Researcher: The target is the phosphate ABC transporter substrate-binding protein from Deefgea, possibly only one domain of it.
Target sequence: MMKNSLLITLMALCINSANAELWVITNQQSNVSTLTPQQVSDVYLGRLLGNNTPLQPIEINSDELRRRFYFALTGKPLVKIDAYWARLQFAGQQKPPRRLADQTSVIKSISLNQDQIGFIEANSLPSNSGVKVVLKLE
Starting nanobody, numbered sequentially from its first residue: QVQLVESGGGLVQAGGSLRLSCAASGFTLSSWVSAWYRQAPGKEREWVAAIFVPLGAIKYADSVKGRFTISRDNAKNTVYLQMNSLKPEDTAVYYCYVKDNNEYWGQGTQVTVSA

Structure prediction before any mutation:
Amino acid sequence: MMKNSLLITLMALCINSANAELWVITNQQSNVSTLTPQQVSDVYLGRLLGNNTPLQPIEINSDELRRRFYFALTGKPLVKIDAYWARLQFAGQQKPPRRLADQTSVIKSISLNQDQIGFIEANSLPSNSGVKVVLKLE
Amino acid sequence: QVQLVESGGGLVQAGGSLRLSCAASGFTLSSWVSAWYRQAPGKEREWVAAIFVPLGAIKYADSVKGRFTISRDNAKNTVYLQMNSLKPEDTAVYYCYVKDNNEYWGQGTQVTVSA
């Protein structure tokens, strides 16, 4: 009885630790088909022409999702990413990616703008959303 | 083995035109980014124009918008900068830039615009 209860608890903890994949998305009508992690990193860290970038990065306002995204993308903890942007903003050089309130808002914004890129959890993508997946992280 | 070679620079009178070429070898320009930068004497290198291949997007610095046109020819693996209505302040060394997984720079070509 006690051994079976411990095994069930461990199995439940393993299930609860599983997360949906993170998908990088762009507009359905974009000529972008796939991107590498380094290309996505260049966009999200302002290394693609800075403020003049043709591919505007969008974040979701969730530190948990941002932490997963930037770690999967760069191997760096979120505190390092935030410090990076704080330095660029303080120097007046660049603005960080724009943040939208939730994954629905991110999908809608990208479906209306061919020059935007975002990330979402795979299980949040509805059918016929007007966006397409260009990189699967995690 | 991988190189970018600029050509087409020279001396031209204000109001004139030049066409710069940047030929790539050892890789394909249909990658991520092709761009032109320039550096005037005593100034930092500045961005001029770019093509973002996956988006088909073209962007220009405000100082050249309407006068310069960036284009590319995939068959020749070459990117161009057509420079019209040149001004003395356009005088600079012009550098070809290509970004893929790596960044590549050409050696530069001098453009001099006389008054």

Modeller: No one has measured binding here; the structures and the outcomes alike are computed by a structure prediction model.

Researcher: The first mutant combines A57S in CDR2 with N101D in CDR3. How does it fare?

Modeller: Predicted affinity falls sharply, so the start remains the current lead. There, binder Ala57 only grazes target Pro54, while the backbone of binder Asn101 hydrogen-bonds to target Gln38. The mutant has no dependable predicted placement. Asp101 brings a negative charge and Ser57 a small polar group, but the contacts don't show which matters.

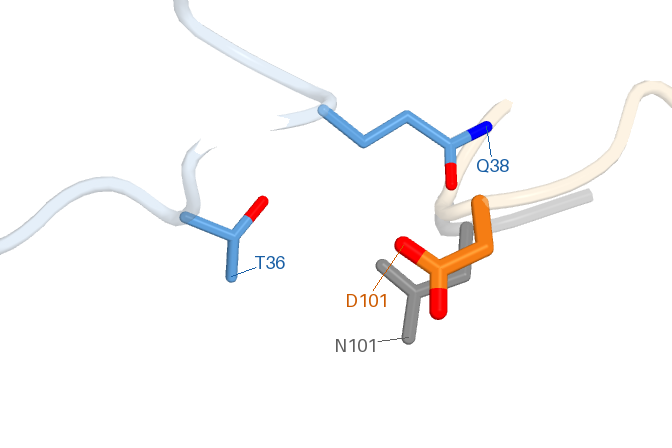
N101D laid onto the earlier design's pose, with the old side chain gray, the new one orange and target residues Thr36 and Gln38 blue. In every panel, a dashed line is a polar contact in that particular model; a bond that most other predictions lack is treated as absent in the text.

Researcher: Next come W32Y in CDR1 and P54Q and L55F in CDR2, all in one mutant.

Modeller: This one is predicted to destabilize the complex strongly, and it is dropped. In the current lead, Trp32 lies against target Leu35, Gln39, Val43 and Leu48. Pro54 touches target Val32 and shares a backbone-to-backbone hydrogen bond with it, and Leu55 meets target Val32, Pro54 and Leu55. None of these contacts can be relied on in the mutant. Tyrosine's smaller ring probably covers less than tryptophan's, though the three effects can't be separated.

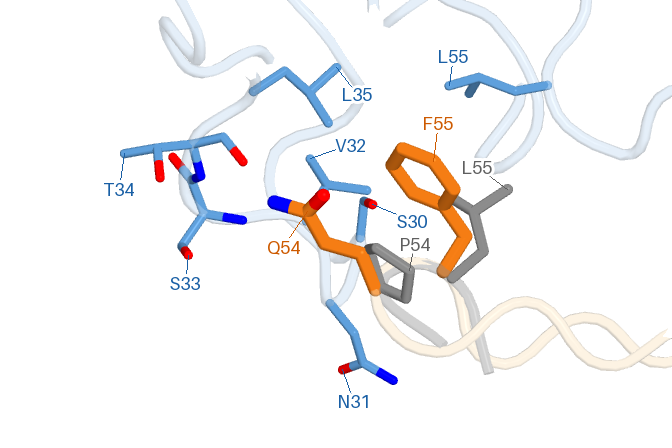
L55F and P54Q laid onto the earlier pose, near target residues Val32, Leu35 and Leu55.

Researcher: What does F52Y in CDR2 do by itself?

Modeller: Predicted affinity is lower, and the current lead stands. Phe52 rests on target Leu48, Leu49 and Pro54; the model gives Tyr52 no trustworthy position. The aromatic ring is kept and only a hydroxyl is added, so the contacts don't explain the loss.

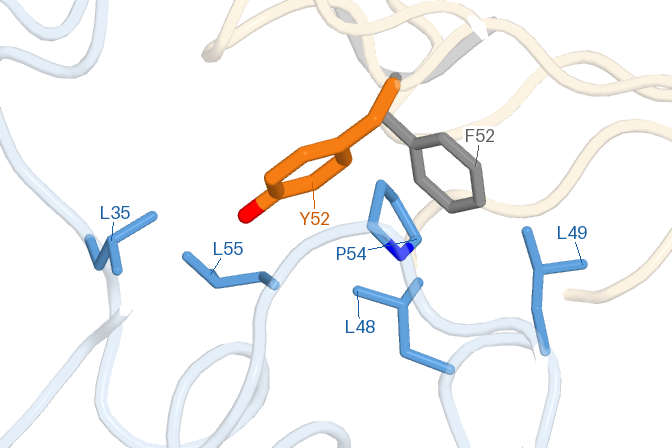
F52Y beside target residues Leu48, Leu49 and Pro54.

Researcher: Now W32H, P54Q and K99W together, the last of them in CDR3.

Modeller: Predicted affinity decreases by a wide margin, and nothing is carried forward. Lys99 forms a salt bridge with target Asp42 in the current lead, alongside the Trp32 and Pro54 contacts already described. The mutant's interface is too uncertain to read. Uncharged Trp99 can't form that salt bridge, which may contribute, but the other two substitutions are just as open to suspicion.

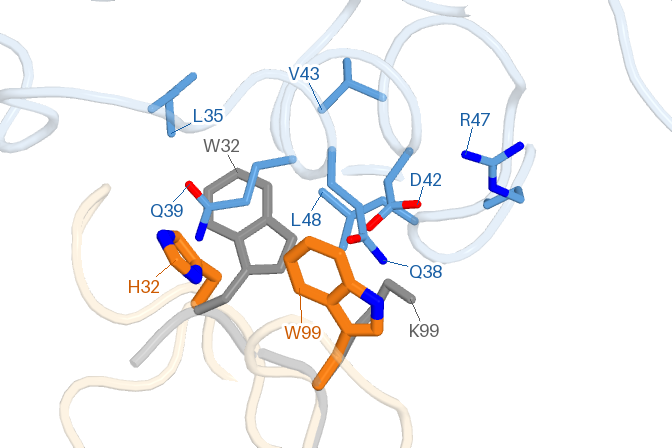
W32H and K99W laid onto the earlier pose, near target residues Gln39, Asp42 and Leu48.

Researcher: And W32I with L55V and K59P?

Modeller: The complex is predicted to be heavily destabilized, so the current lead is unchanged. Besides the contacts of Trp32 and Leu55, this mutant alters Lys59 in CDR2, whose side chain hydrogen-bonds to the backbone of target Thr53 and lies along target Pro54. No replacement settles reliably. All three new side chains are smaller, which probably leaves less surface covered.

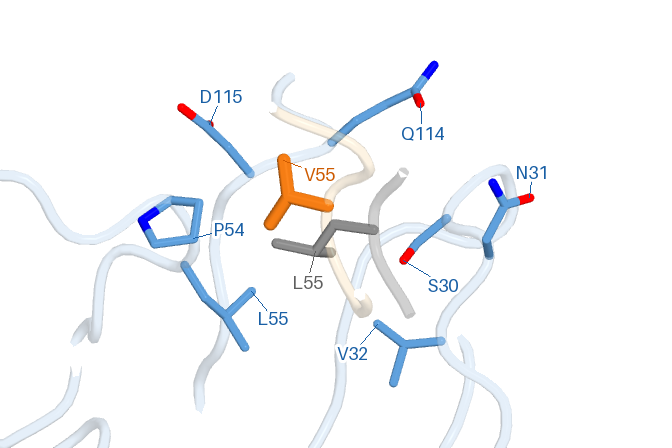
L55V laid onto the earlier pose, near target residues Val32, Pro54 and Leu55.

Researcher: P54F and L55D change two neighbours in CDR2. What is the result?

Modeller: A large drop in predicted affinity, and the mutant is set aside. Leu55 sits among target Val32, Pro54 and Leu55, which are all nonpolar. A charged aspartate is likely a poor match there, although P54F also disturbs the residue that bonds to target Val32. The new contacts can't be assigned.

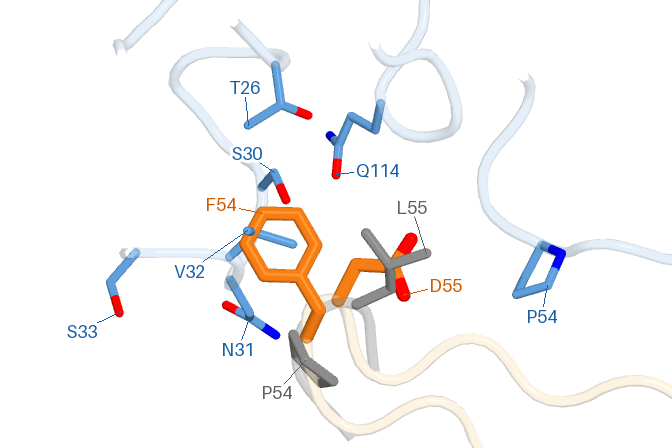
P54F and L55D laid onto the earlier pose, near target residues Asn31, Val32 and Pro54.

Researcher: The next mutant carries V33W in CDR1, K59L in CDR2 and D100Y in CDR3.

Modeller: Its predicted affinity is far lower, and the current lead holds. Val33 touches target Leu48, Lys59 has its bond to the Thr53 backbone, and Asp100 has no lasting contact with the target. The mutant's pose is unclear. Leucine can't make lysine's side-chain hydrogen bond, a possible part of the loss; the two added aromatics can't be judged separately.

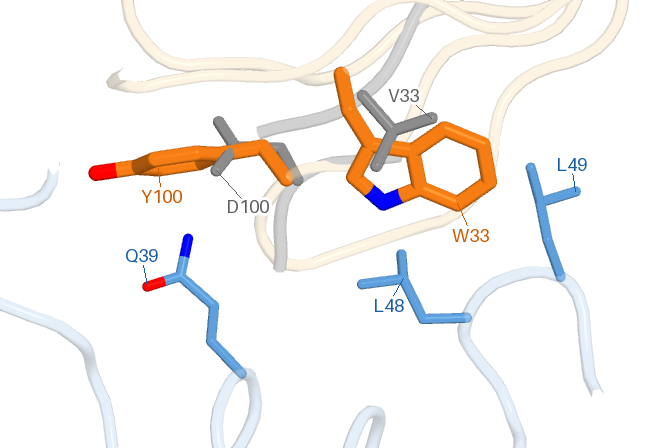
V33W and D100Y laid onto the earlier pose, near target residues Gln39, Leu48 and Leu49.

Researcher: How about L55Y with K59E?

Modeller: It is predicted to destabilize the complex greatly and goes no further. Leu55 gives up its nonpolar setting for a larger, more polar side chain, and Lys59 exchanges a positive charge for a negative one. Either could be responsible, since neither new residue has a reliable contact. The charge reversal at 59 is the more drastic chemical change.

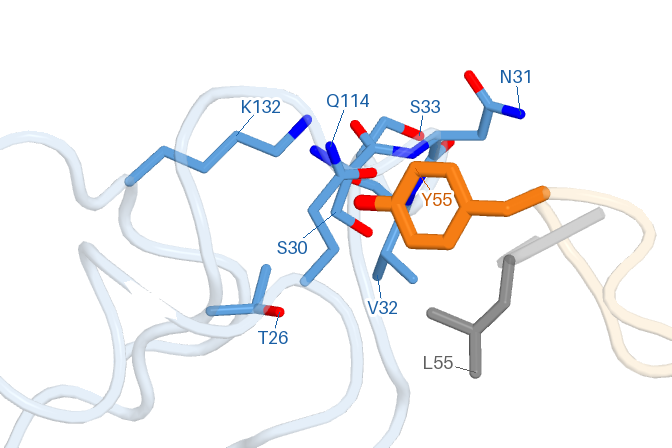
L55Y laid onto the earlier pose, near target residues Asn31, Val32 and Lys132.

Researcher: P54T is a single substitution. What does it do?

Modeller: Predicted affinity drops steeply, and Pro54 stays. Here the loss belongs to one residue. Proline touches target Val32 and bonds to it backbone to backbone, and with threonine the model no longer finds a firm pose. Proline is unusually rigid, so its replacement may loosen the loop, but that is an inference.

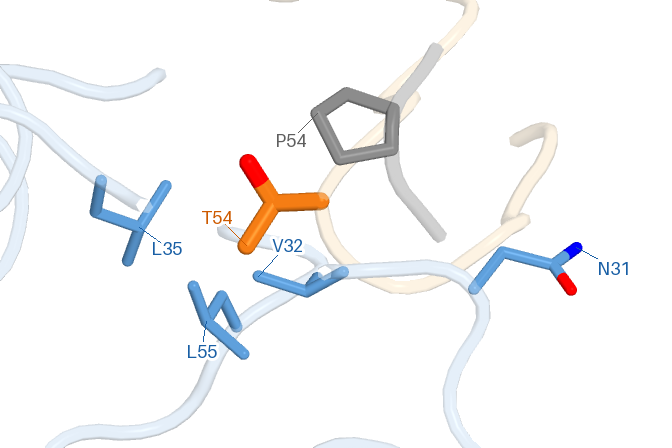
P54T laid onto the earlier pose, near target residues Asn31, Val32 and Leu35.

Researcher: Then F52I and N101V together?

Modeller: Much lower predicted affinity, so both are discarded. Phe52 covers target Leu48, Leu49 and Pro54, and isoleucine, though nonpolar, lacks the broad aromatic ring. That may cost contact. Asn101 bonds to target Gln38 through its backbone, so the effect of valine there is harder to infer.

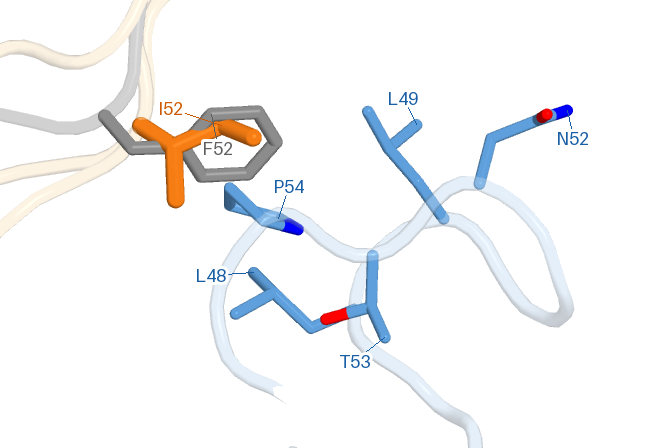
F52I laid onto the earlier pose, near target residues Leu48, Leu49 and Pro54.

Researcher: W32H returns, this time with P54S.

Modeller: The complex is predicted to be less stable, though the drop is not among the largest. The current lead keeps Trp32 and Pro54. Histidine is smaller and more polar than tryptophan, a likely handicap beside target Leu35, Val43 and Leu48. P54S shares the blame to an unknown degree, and the mutant's contacts are unresolved.

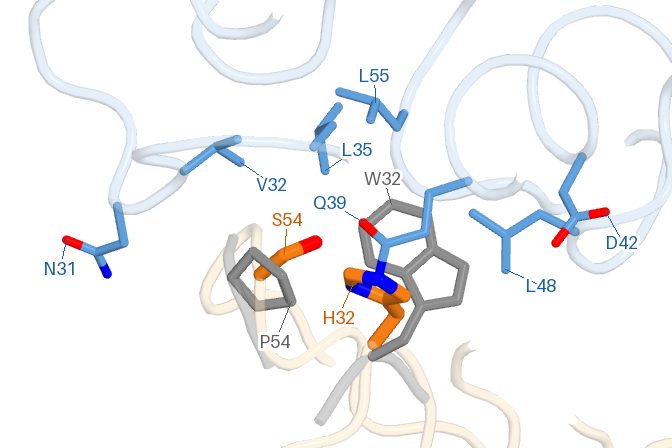
W32H and P54S laid onto the earlier pose, near target residues Val32, Leu35 and Leu48.

Researcher: Now G56R in CDR2 with K99R in CDR3.

Modeller: Predicted affinity increases, and this mutant becomes the current lead. Gly56 has no steady contact, whereas Arg56 reaches target Asn31. Arg99 preserves the salt bridge with target Asp42 and also touches target Arg47, despite the like charges. Trp32 gains a hydrogen bond to Asp42, while Lys59 loses its bond to the Thr53 backbone. Keeping a positive charge opposite Asp42 probably helps, but the pair can't be split.

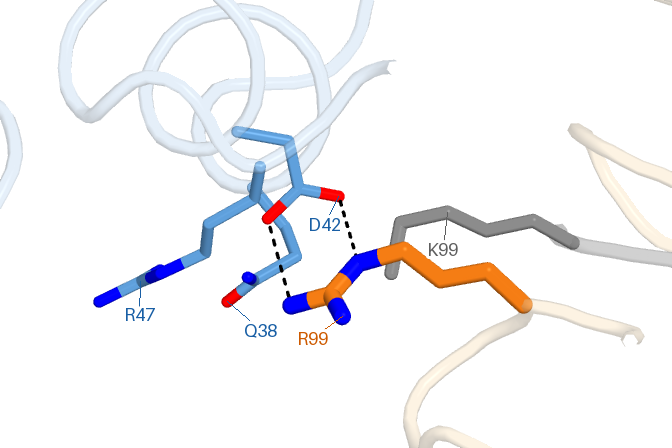
K99R beside target residues Gln38, Asp42 and Arg47.

Researcher: On that background, F52Y, L55F and E103D, the last in CDR3?

Modeller: Predicted affinity is lower, and Arg56 and Arg99 continue without these additions. Tyr52 keeps target Leu48 and Pro54 but loses Leu49; Phe55 keeps Val32 and Leu55 but loses Pro54. Residue 103 has no steady contact either way. Elsewhere, Ala57 gains target Pro54, while Val33 loses Leu48 and Arg99 loses Arg47. The net loss of contact fits the result without singling out a substitution.

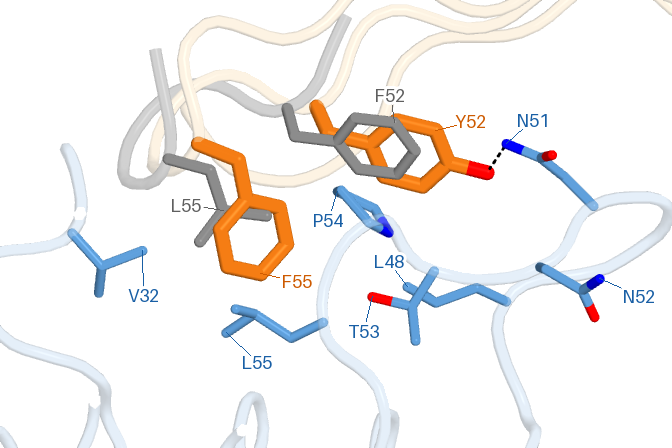
L55F and F52Y near target residues Val32, Leu48 and Pro54.

Researcher: What of N101G alone?

Modeller: It is predicted to stabilize the complex, and Gly101 joins the current lead. Asn101 no longer has a steady contact in this background, and glycine makes only a light one with target Gln38. So small a change doesn't explain the gain.

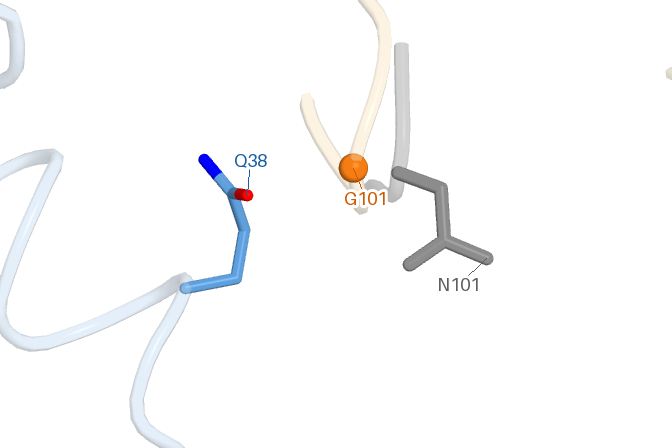
N101G beside target residue Gln38.

Researcher: S34I in CDR1 is next, with F52Y and P54T.

Modeller: Predicted affinity is higher, and all three are carried forward. Tyr52 holds target Leu48, Leu49 and Pro54, adds Thr53, and its side chain hydrogen-bonds to the backbone of Asn52. That polar bond plausibly helps. Residue 54 makes only glancing contacts before and after, residue 34 none that last, and Ala57 gains Pro54. The individual shares remain unknown.

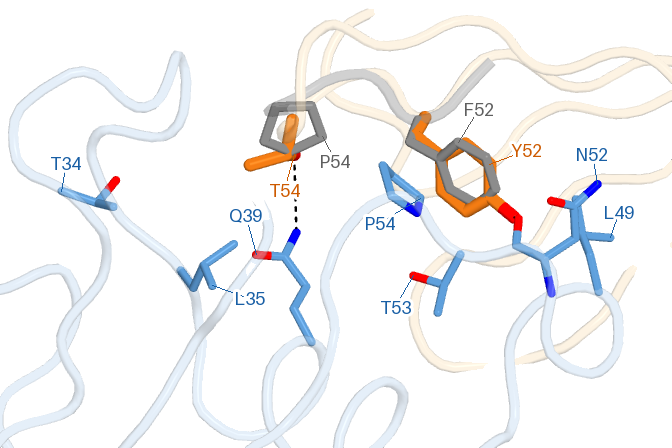
F52Y and P54T near target residues Leu35, Asn52 and Pro54.

Researcher: Last, Y52F, K59N and R99K.

Modeller: Predicted affinity falls dramatically, so the current lead survives. Phe52 can't supply tyrosine's side-chain hydrogen bond, Asn59 lacks lysine's charge and length, and Lys99 retains the positive charge. With no firm pose, the loss can't be assigned to any one of them.

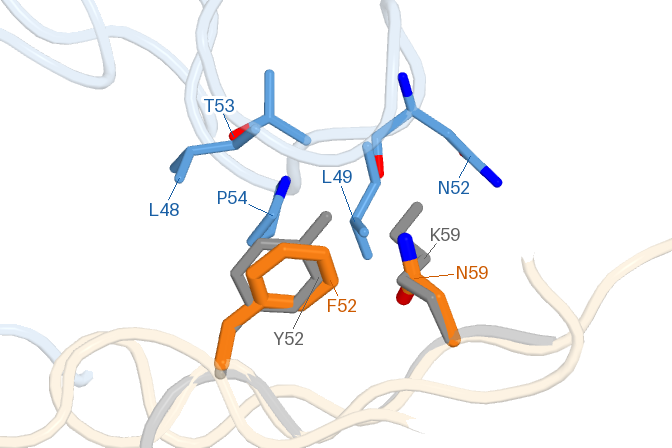
Y52F and K59N laid onto the earlier pose, near target residues Leu49, Asn52 and Pro54.

Researcher: Which design finishes best?

Modeller: The one carrying S34I, F52Y, P54T, G56R, K99R and N101G. Its predicted affinity is far higher than the start's, with moderate confidence in the interface.
Final sequence: QVQLVESGGGLVQAGGSLRLSCAASGFTLSSWVIAWYRQAPGKEREWVAAIYVTLRAIKYADSVKGRFTISRDNAKNTVYLQMNSLKPEDTAVYYCYVRDGNEYWGQGTQVTVSA

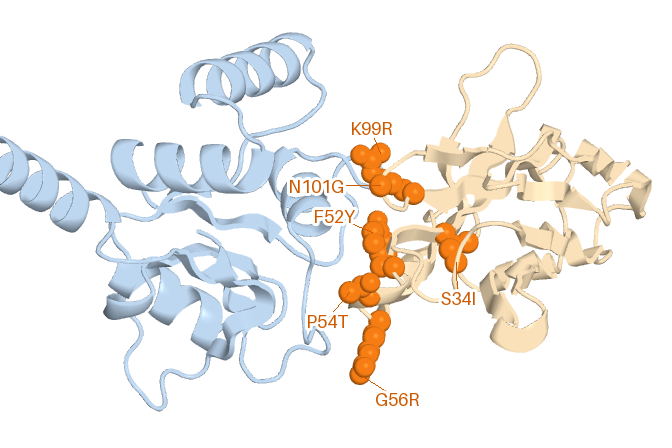
The whole final complex, with the target pale blue, the binder pale orange and side chains that differ from the start as orange spheres.

Researcher: What does this target want from a binder?

Modeller: The predictions favor a broad aromatic at 32, where Trp32 meets target Leu35, Val43 and Leu48; tyrosine, histidine and isoleucine all lose, though always in company. Position 52 favors an aromatic ring, with tyrosine's benefit depending on background: it loses alone in the start but belongs to the final design. Leucine suits the nonpolar pocket at 55, and every replacement tried there sits in a losing mutant. Lysine is favored at 59 and a positive charge at 99, facing target Asp42; arginine at 56 adds contact with Asn31. Position 54 depends on context, since threonine fails early and is accepted later. The things to avoid are shrinking Trp32, placing a charge at 55, and removing the positive charge at 59 or 99, with the caution that none of these was tested alone.